Mutating a minibinder against a Carboxydocella nucleotidyltransferase domain-containing protein

Target: MEELALLHPLWKKNKVVAVWLFGSRARGEAREDSDWDLALLFKQPYPGLQEKMSLIADVTGILKTDKVDIVFLHDAPLVLQKEIVYDGKVIFETDWDFRTDFEEMVVRRWLDFEPVWQQMTRDLLENLKEEFGGGESGL

Starting binder: SFQADYRGMSKPEEVLYFFLWIFSQNPKLRTPAMLRATIKLAEKKLPPDEAREVARNAREVFAQ

Predicted starting complex, target first:
């Protein structure tokens, strides 16, 4: 956790609005060699590819490890945004209103999307069960 | 941005691409049975052209 404080000047330099820690380290399930799962929020203009690559390289250099996974939230799928907002921990921010507005938008979109997600998840699991002969039918 | 791109997808199509993303992150889920179950779901929920596209992408994800 003290290692993450070393990243604060980098976040400010690159105009990062907020950072979440997520994944095993946020859940307290991390091992010493676990990935650092970090999610970054920006205001427009968003970083381009070269800026993203430079930022990732700077993070790995400061943390002295390649086991880093950086999510740029403006590019992330809704399910991942939802996982980060619901279960991640905010470890840095410069604009509380912008960060909380982003989180509210994700929650709103997820609540609209969730019924279809749940139904199709059940449908997928039903199809998977049928791949093994259904078990209960015996046929 | 990411949000603008997804406005053109139907909700079932968007869900199927989320499943593929999950599979790409979770090698233990990439079994032949799961691949077939996913393709069957795509064929049931999407028009044929979209289902074929999802199936192609699924096979690519499961090959890795």
């Amino acid at each position: 956790m003290e290692e993450l404080a070393l990243l604060h000047p980098l976040w400010k330099k690159n105009k990062v609005v907020a950072v979440w820690l997520f994944g095993s380290r946020a859940r307290g399930e991390a091992r010493e060699d676990s990935d650092w799962d970090l999610a970054l929020l920006f205001k427009q203009p968003y970083p381009g590819l070269q800026e993203k690559m430079s930022l990732i390289a700077d993070v790995t250099g400061i943390l002295k490890t390649d086991k880093v996974d950086i999510v740029f939230l403006h590019d992330a799928p809704l399910v991942l945004q939802k996982e980060i907002v619901y279960d991640g921990k905010v470890i840095f921010e410069t604009d509380w209103d912008f960060r909380t507005d982003f989180e509210e938008m994700v929650v709103r979109r997820w609540l609209d999307f969730e019924p279809v997600w749940q139904q199709m998840t059940r449908d997928l699991l039903e199809n998977l069960k049928e791949e093994f002969g259904g078990g209960e039918s015996g046929l | 941005s990411f949000q603008a791109d997804y406005r053109g997808m139907s909700k079932p199509e968007e869900v199927l691409y989320f499943f593929l993303w999950i599979f790409s992150q979770n090698p233990k889920l990439r079994t032949p049975a799961m691949l077939r179950a996913t393709i069957k779901l795509a064929e049931k929920k999407l028009p044929p052209d979209e289902a074929r596209e999802v199936a192609r992408n699924a096979r690519e994800v499961f090959a890795q």

All structures and binding changes here are computed predictions, not measurements.

Problem: The reference is the best design so far, initially the starting binder. Its Leu16, in helix 1, rests against target Met120. If we introduce Leu16Ile, should we expect improvement?

Solution: No, expect no meaningful change. Ile16 still touches Met120, suggesting that either hydrophobic shape serves.

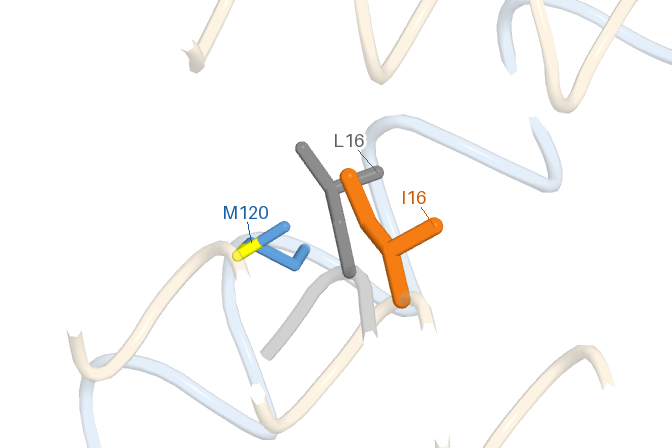
Leu16Ile beside target Met120, with the old side chain gray, the new one orange and target residues blue. Only one of the repeated predictions is pictured each time, with dashes for its possible hydrogen bonds; the text counts only contacts that most of the models share.

Problem: Is Leu16Glu, at the same contact with target Met120, neutral for binding?

Solution: No, it is predicted to be highly detrimental, leaving no reliable binding pose. A charge is probably costly against the nonpolar methionine.

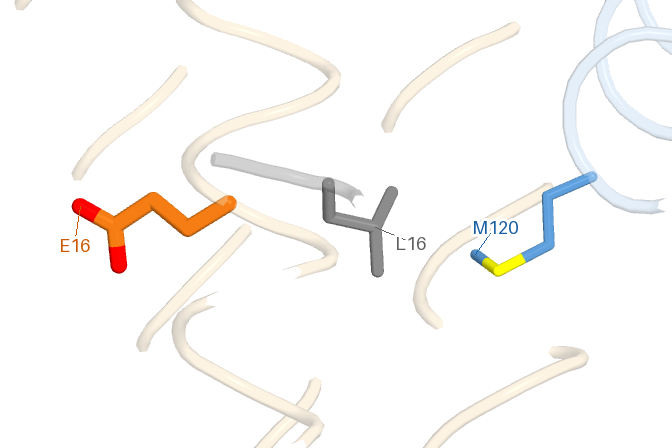
Leu16Glu laid onto the reference pose, with target Met120.

Problem: In binder helix 2, Ala33 touches target Glu131 and Phe132, while Arg36 forms a salt bridge with Glu131. Following Ala33Val + Arg36Phe, how does binding compare with the reference?

Solution: Predicted binding is far worse, and the mutant cannot be placed confidently. Valine may crowd the site and phenylalanine cannot pair with glutamate, but their effects are not separable.

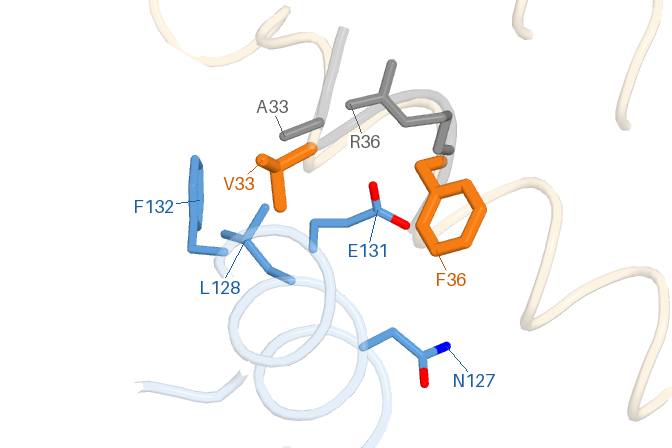
Ala33Val + Arg36Phe laid onto the reference pose, with target Asn127, Leu128, Glu131 and Phe132.

Problem: Binder Lys40, in helix 2, touches target Asn127 and pairs with Glu130. Should we expect Lys40Ser to improve binding?

Solution: No, expect little change. Ser40 only grazes Asn127 and the salt bridge disappears, but binder Lys44 gains a hydrogen bond to Asn127, perhaps compensating.

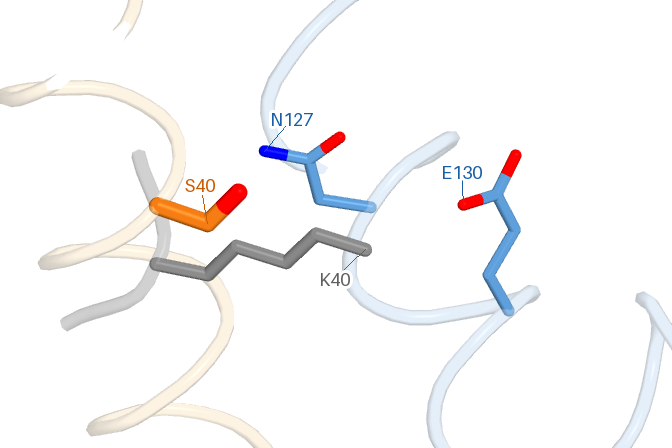
Lys40Ser with target Asn127 and Glu130.

Problem: Binder Phe2, in a loop, has no lasting target contact. Ala37, in helix 2, touches target Asn127 and Leu128, and has a backbone hydrogen bond with Asn127. Is Phe2Met + Ala37Leu neutral?

Solution: No, it is predicted to be detrimental. Met2 stays unengaged, and Leu37 touches both partners but loses the hydrogen bond. Binder Ala33 and Arg36 lose packing against Glu131, as does Lys40 against Asn127. Leucine may push the helix away, though neither mutation is tested alone.

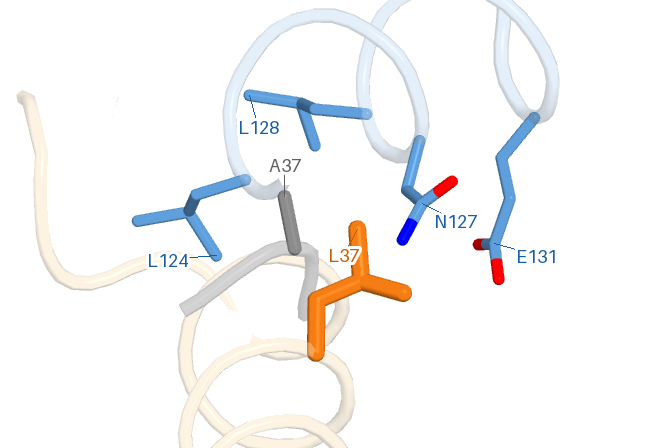
Ala37Leu with target Leu124, Asn127, Leu128 and Glu131.

Problem: Binder Gln3, in a loop, makes no consistent target contact. Following Gln3Met, how does binding compare?

Solution: It is predicted to be comparable. Met3 reaches target Pro77, while binder Phe18 trades Pro77 for Leu80. Contacts seem to be redistributed without net benefit.

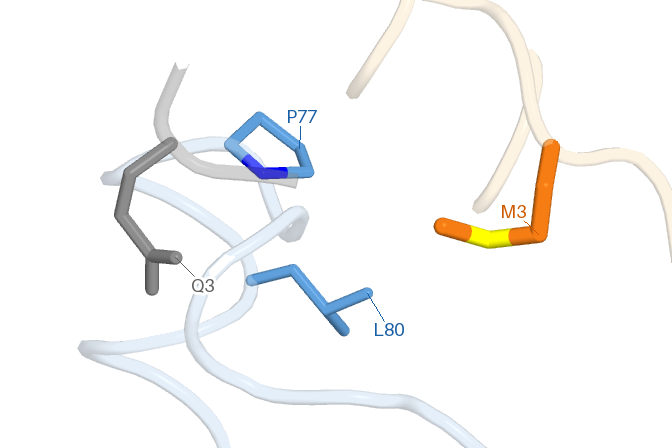
Gln3Met with target Pro77 and Leu80, the old binder laid onto the new pose.

Problem: Binder Phe23, in helix 1, brushes target Leu124, while Met34, in helix 2, lies against Leu124 and Leu128. Should we expect improvement from Phe23Val + Met34Glu?

Solution: No, expect a steep decline, with no dependable pose. Placing a charge against two leucines is a plausible cause, though Phe23Val may contribute.

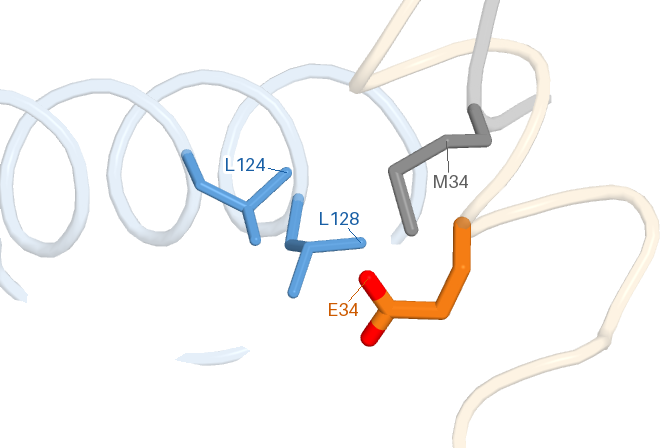
Met34Glu with target Leu124 and Leu128.

Problem: In binder helix 2, Lys44 has no steady partner, while Lys45 touches target Met120 and forms a salt bridge with Asp123. Is Lys44Arg + Lys45Tyr neutral?

Solution: No, it is predicted to be beneficial, and this mutant becomes the reference. Arg44 takes over the salt bridge, while Tyr45 lies against Met120 and hydrogen-bonds to Asp123. Binder Glu14 also gains a hydrogen bond to the backbone of target Leu78. Together, the mutations may satisfy the aspartate while covering the methionine with a ring.

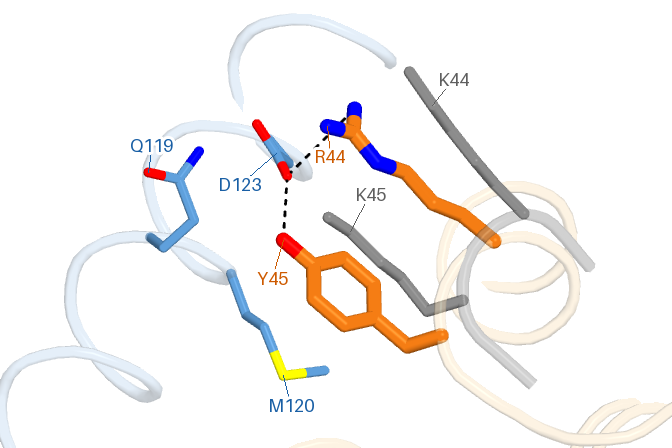
Lys44Arg + Lys45Tyr with target Gln119, Met120 and Asp123.

Problem: Binder Ala42, in helix 2, has no regular target contact. Following Ala42Gly, how does binding compare?

Solution: Predicted binding is comparable. Gly42 is equally uninvolved, and the helix apparently tolerates its flexibility.

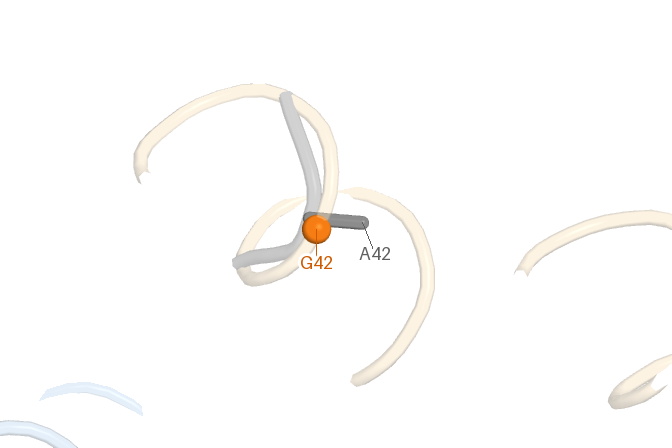
Ala42Gly, with no target residue close enough to draw.

Problem: Binder Ile22, in helix 1, touches target Trp117 in the starting design but has no steady contact in the current reference. Should we expect Ile22Leu to help?

Solution: No, expect about the same binding. Leu22 finds no lasting partner either, and binder Phe19 loses contact with target Met120 at no evident cost.

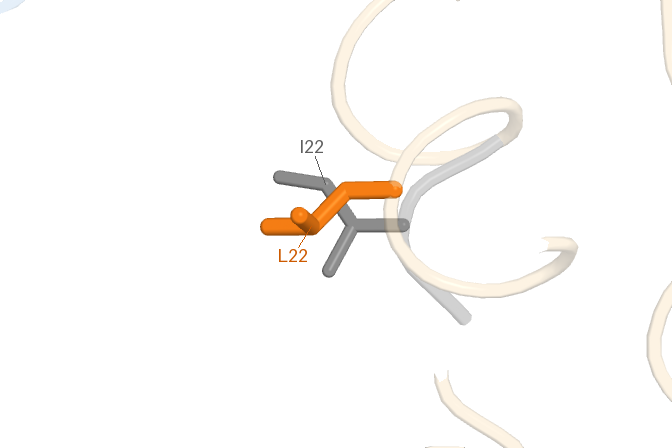
Ile22Leu, with no target residue close enough to draw.

Problem: Binder Pro12, in helix 1, and Tyr45 both touch target Met120, and Tyr45 hydrogen-bonds to Asp123. Is Pro12Gly + Tyr45Phe neutral?

Solution: No, predicted binding declines. Gly12 hardly reaches Met120, and Phe45 touches Gln119, Met120 and Asp123 without the hydrogen bond. Binder Phe19 loses target Met120 and Thr121, although Glu14 gains Pro77. The missing proline ring, the missing hydroxyl or both could be responsible.

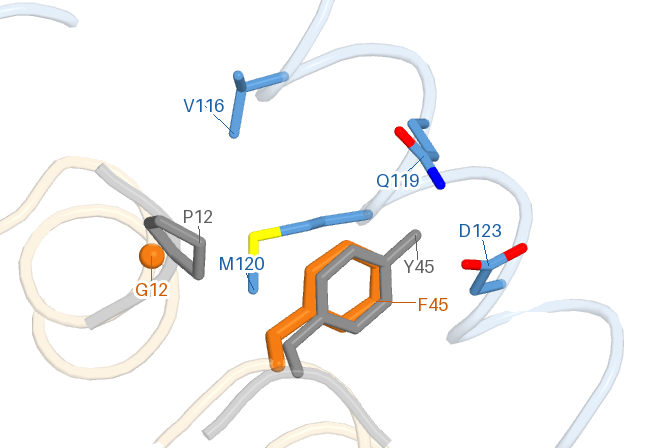
Pro12Gly + Tyr45Phe with target Val116, Gln119, Met120 and Asp123.

Problem: Binder Lys11, in helix 1, forms a salt bridge with target Asp112 and lies along Phe113 and Val116. Following Lys11Asn, how does binding compare?

Solution: It is predicted to be worse. Asn11 holds none of these contacts, the pose shifts, and binder Glu14 loses Phe113 and its bond to Leu78. Asparagine probably lacks the reach and charge this site favors.

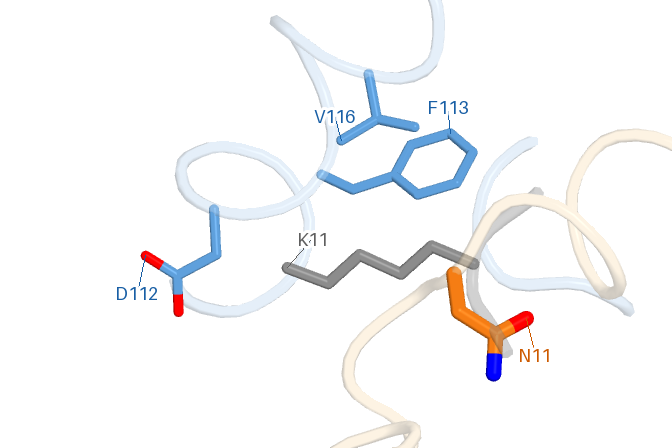
Lys11Asn with target Asp112, Phe113 and Val116.

Problem: Binder Met34 rests against target Leu124 and Leu128. Should we expect improvement from Met34Gly?

Solution: No, expect a large decline. Gly34 only skims Leu128 and the binder shifts, separating its Phe18 from target Pro77 and its Phe19 from Met120. Together with the earlier glutamate mutant, this suggests that position 34 needs hydrophobic bulk.

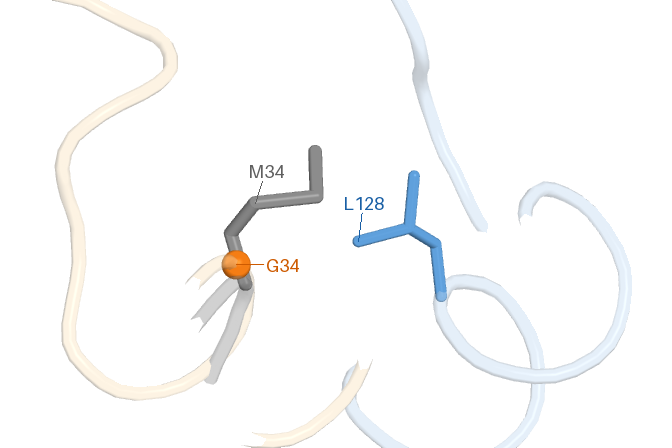
Met34Gly with target Leu128, the old binder laid onto the new pose.

Problem: Binder Phe23 makes only glancing contact with target Leu124. Is Phe23His neutral?

Solution: Yes, it is predicted to be neutral. His23 has no steady target contact, so the original touch probably matters little.

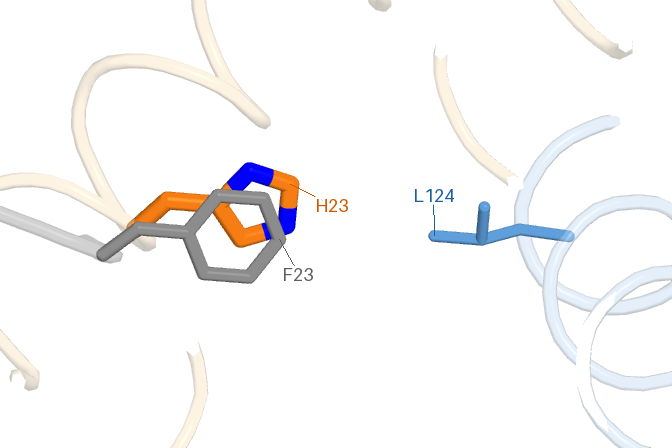
Phe23His with target Leu124.

Problem: Binder Phe18, in helix 1, nestles against target Pro77, Val79 and Trp117. Following Phe18Asn, how does binding compare?

Solution: Predicted binding is far better, and this mutant becomes the reference. Asn18 still touches Val79 and Trp117, and hydrogen-bonds to the backbone of Leu78 and Val79. Binder Glu14 trades its Leu78 bond for a salt bridge with Arg109. Binder Val15 gains target Val116 and Trp21 gains Pro77, while Lys11 loses Phe113. Though lined with hydrophobic side chains, this site offers polar backbone groups, which a small amide likely satisfies better than a ring.

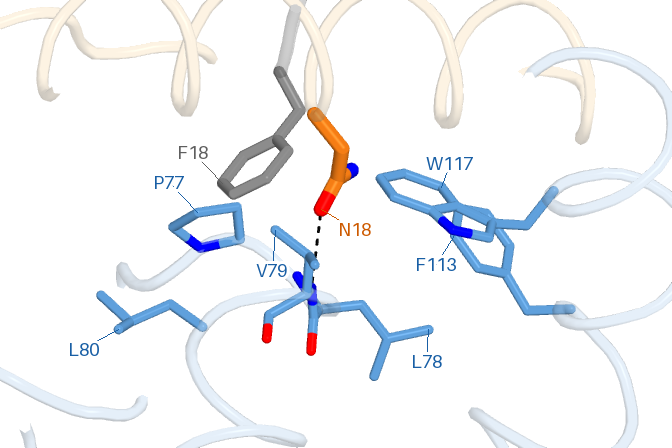
Phe18Asn with target Pro77, Leu78, Val79, Leu80, Phe113 and Trp117.

Problem: Binder Glu14, in helix 1, now pairs with target Arg109 and touches Phe113. Should we expect Glu14Asn to improve binding?

Solution: No, expect a decline. Asn14 keeps Phe113 but loses the salt bridge, which probably explains the drop.

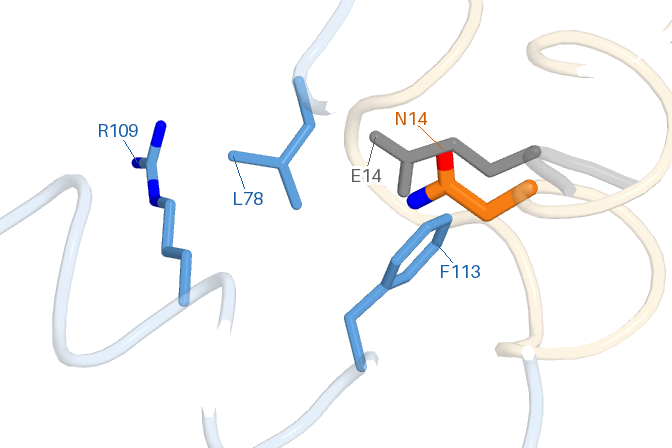
Glu14Asn with target Leu78, Arg109 and Phe113.

The best design carries Phe18Asn + Lys44Arg + Lys45Tyr and is predicted to bind far better than the start, with a confidently modelled interface.

Final binder: SFQADYRGMSKPEEVLYNFLWIFSQNPKLRTPAMLRATIKLAERYLPPDEAREVARNAREVFAQ

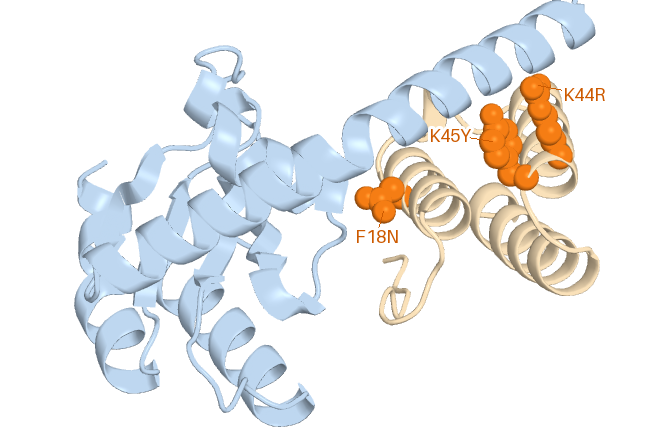
The final complex, with the target pale blue, the binder pale orange and mutated side chains as orange spheres.

The predictions favor a binder that covers the target's hydrophobic stretch from Phe113 to Leu128. Binder Pro12, Val15, Leu16, Phe19 and Leu41 gather around target Met120, and position 16 accepts leucine or isoleucine. Met34 supplies nonpolar bulk against target Leu124 and Leu128. Position 18 favors a small amide that can hydrogen-bond to the backbone of target Leu78 and Val79.

Around this core, the predictions favor complementary polar groups: binder Lys11 for target Asp112, Glu14 for Arg109, and Arg44 with Tyr45 for Asp123. Binder positions 3, 22, 23, 40 and 42 each tolerate a substitution without gain.

They disfavor glutamate at binder position 16, stripping the side chain from 34, and asparagine at 11 or 14. On evidence from paired mutations only, they also caution against charge at 34, larger residues at 33 and 37, and losing Pro12, Arg36 or the Tyr45 hydroxyl.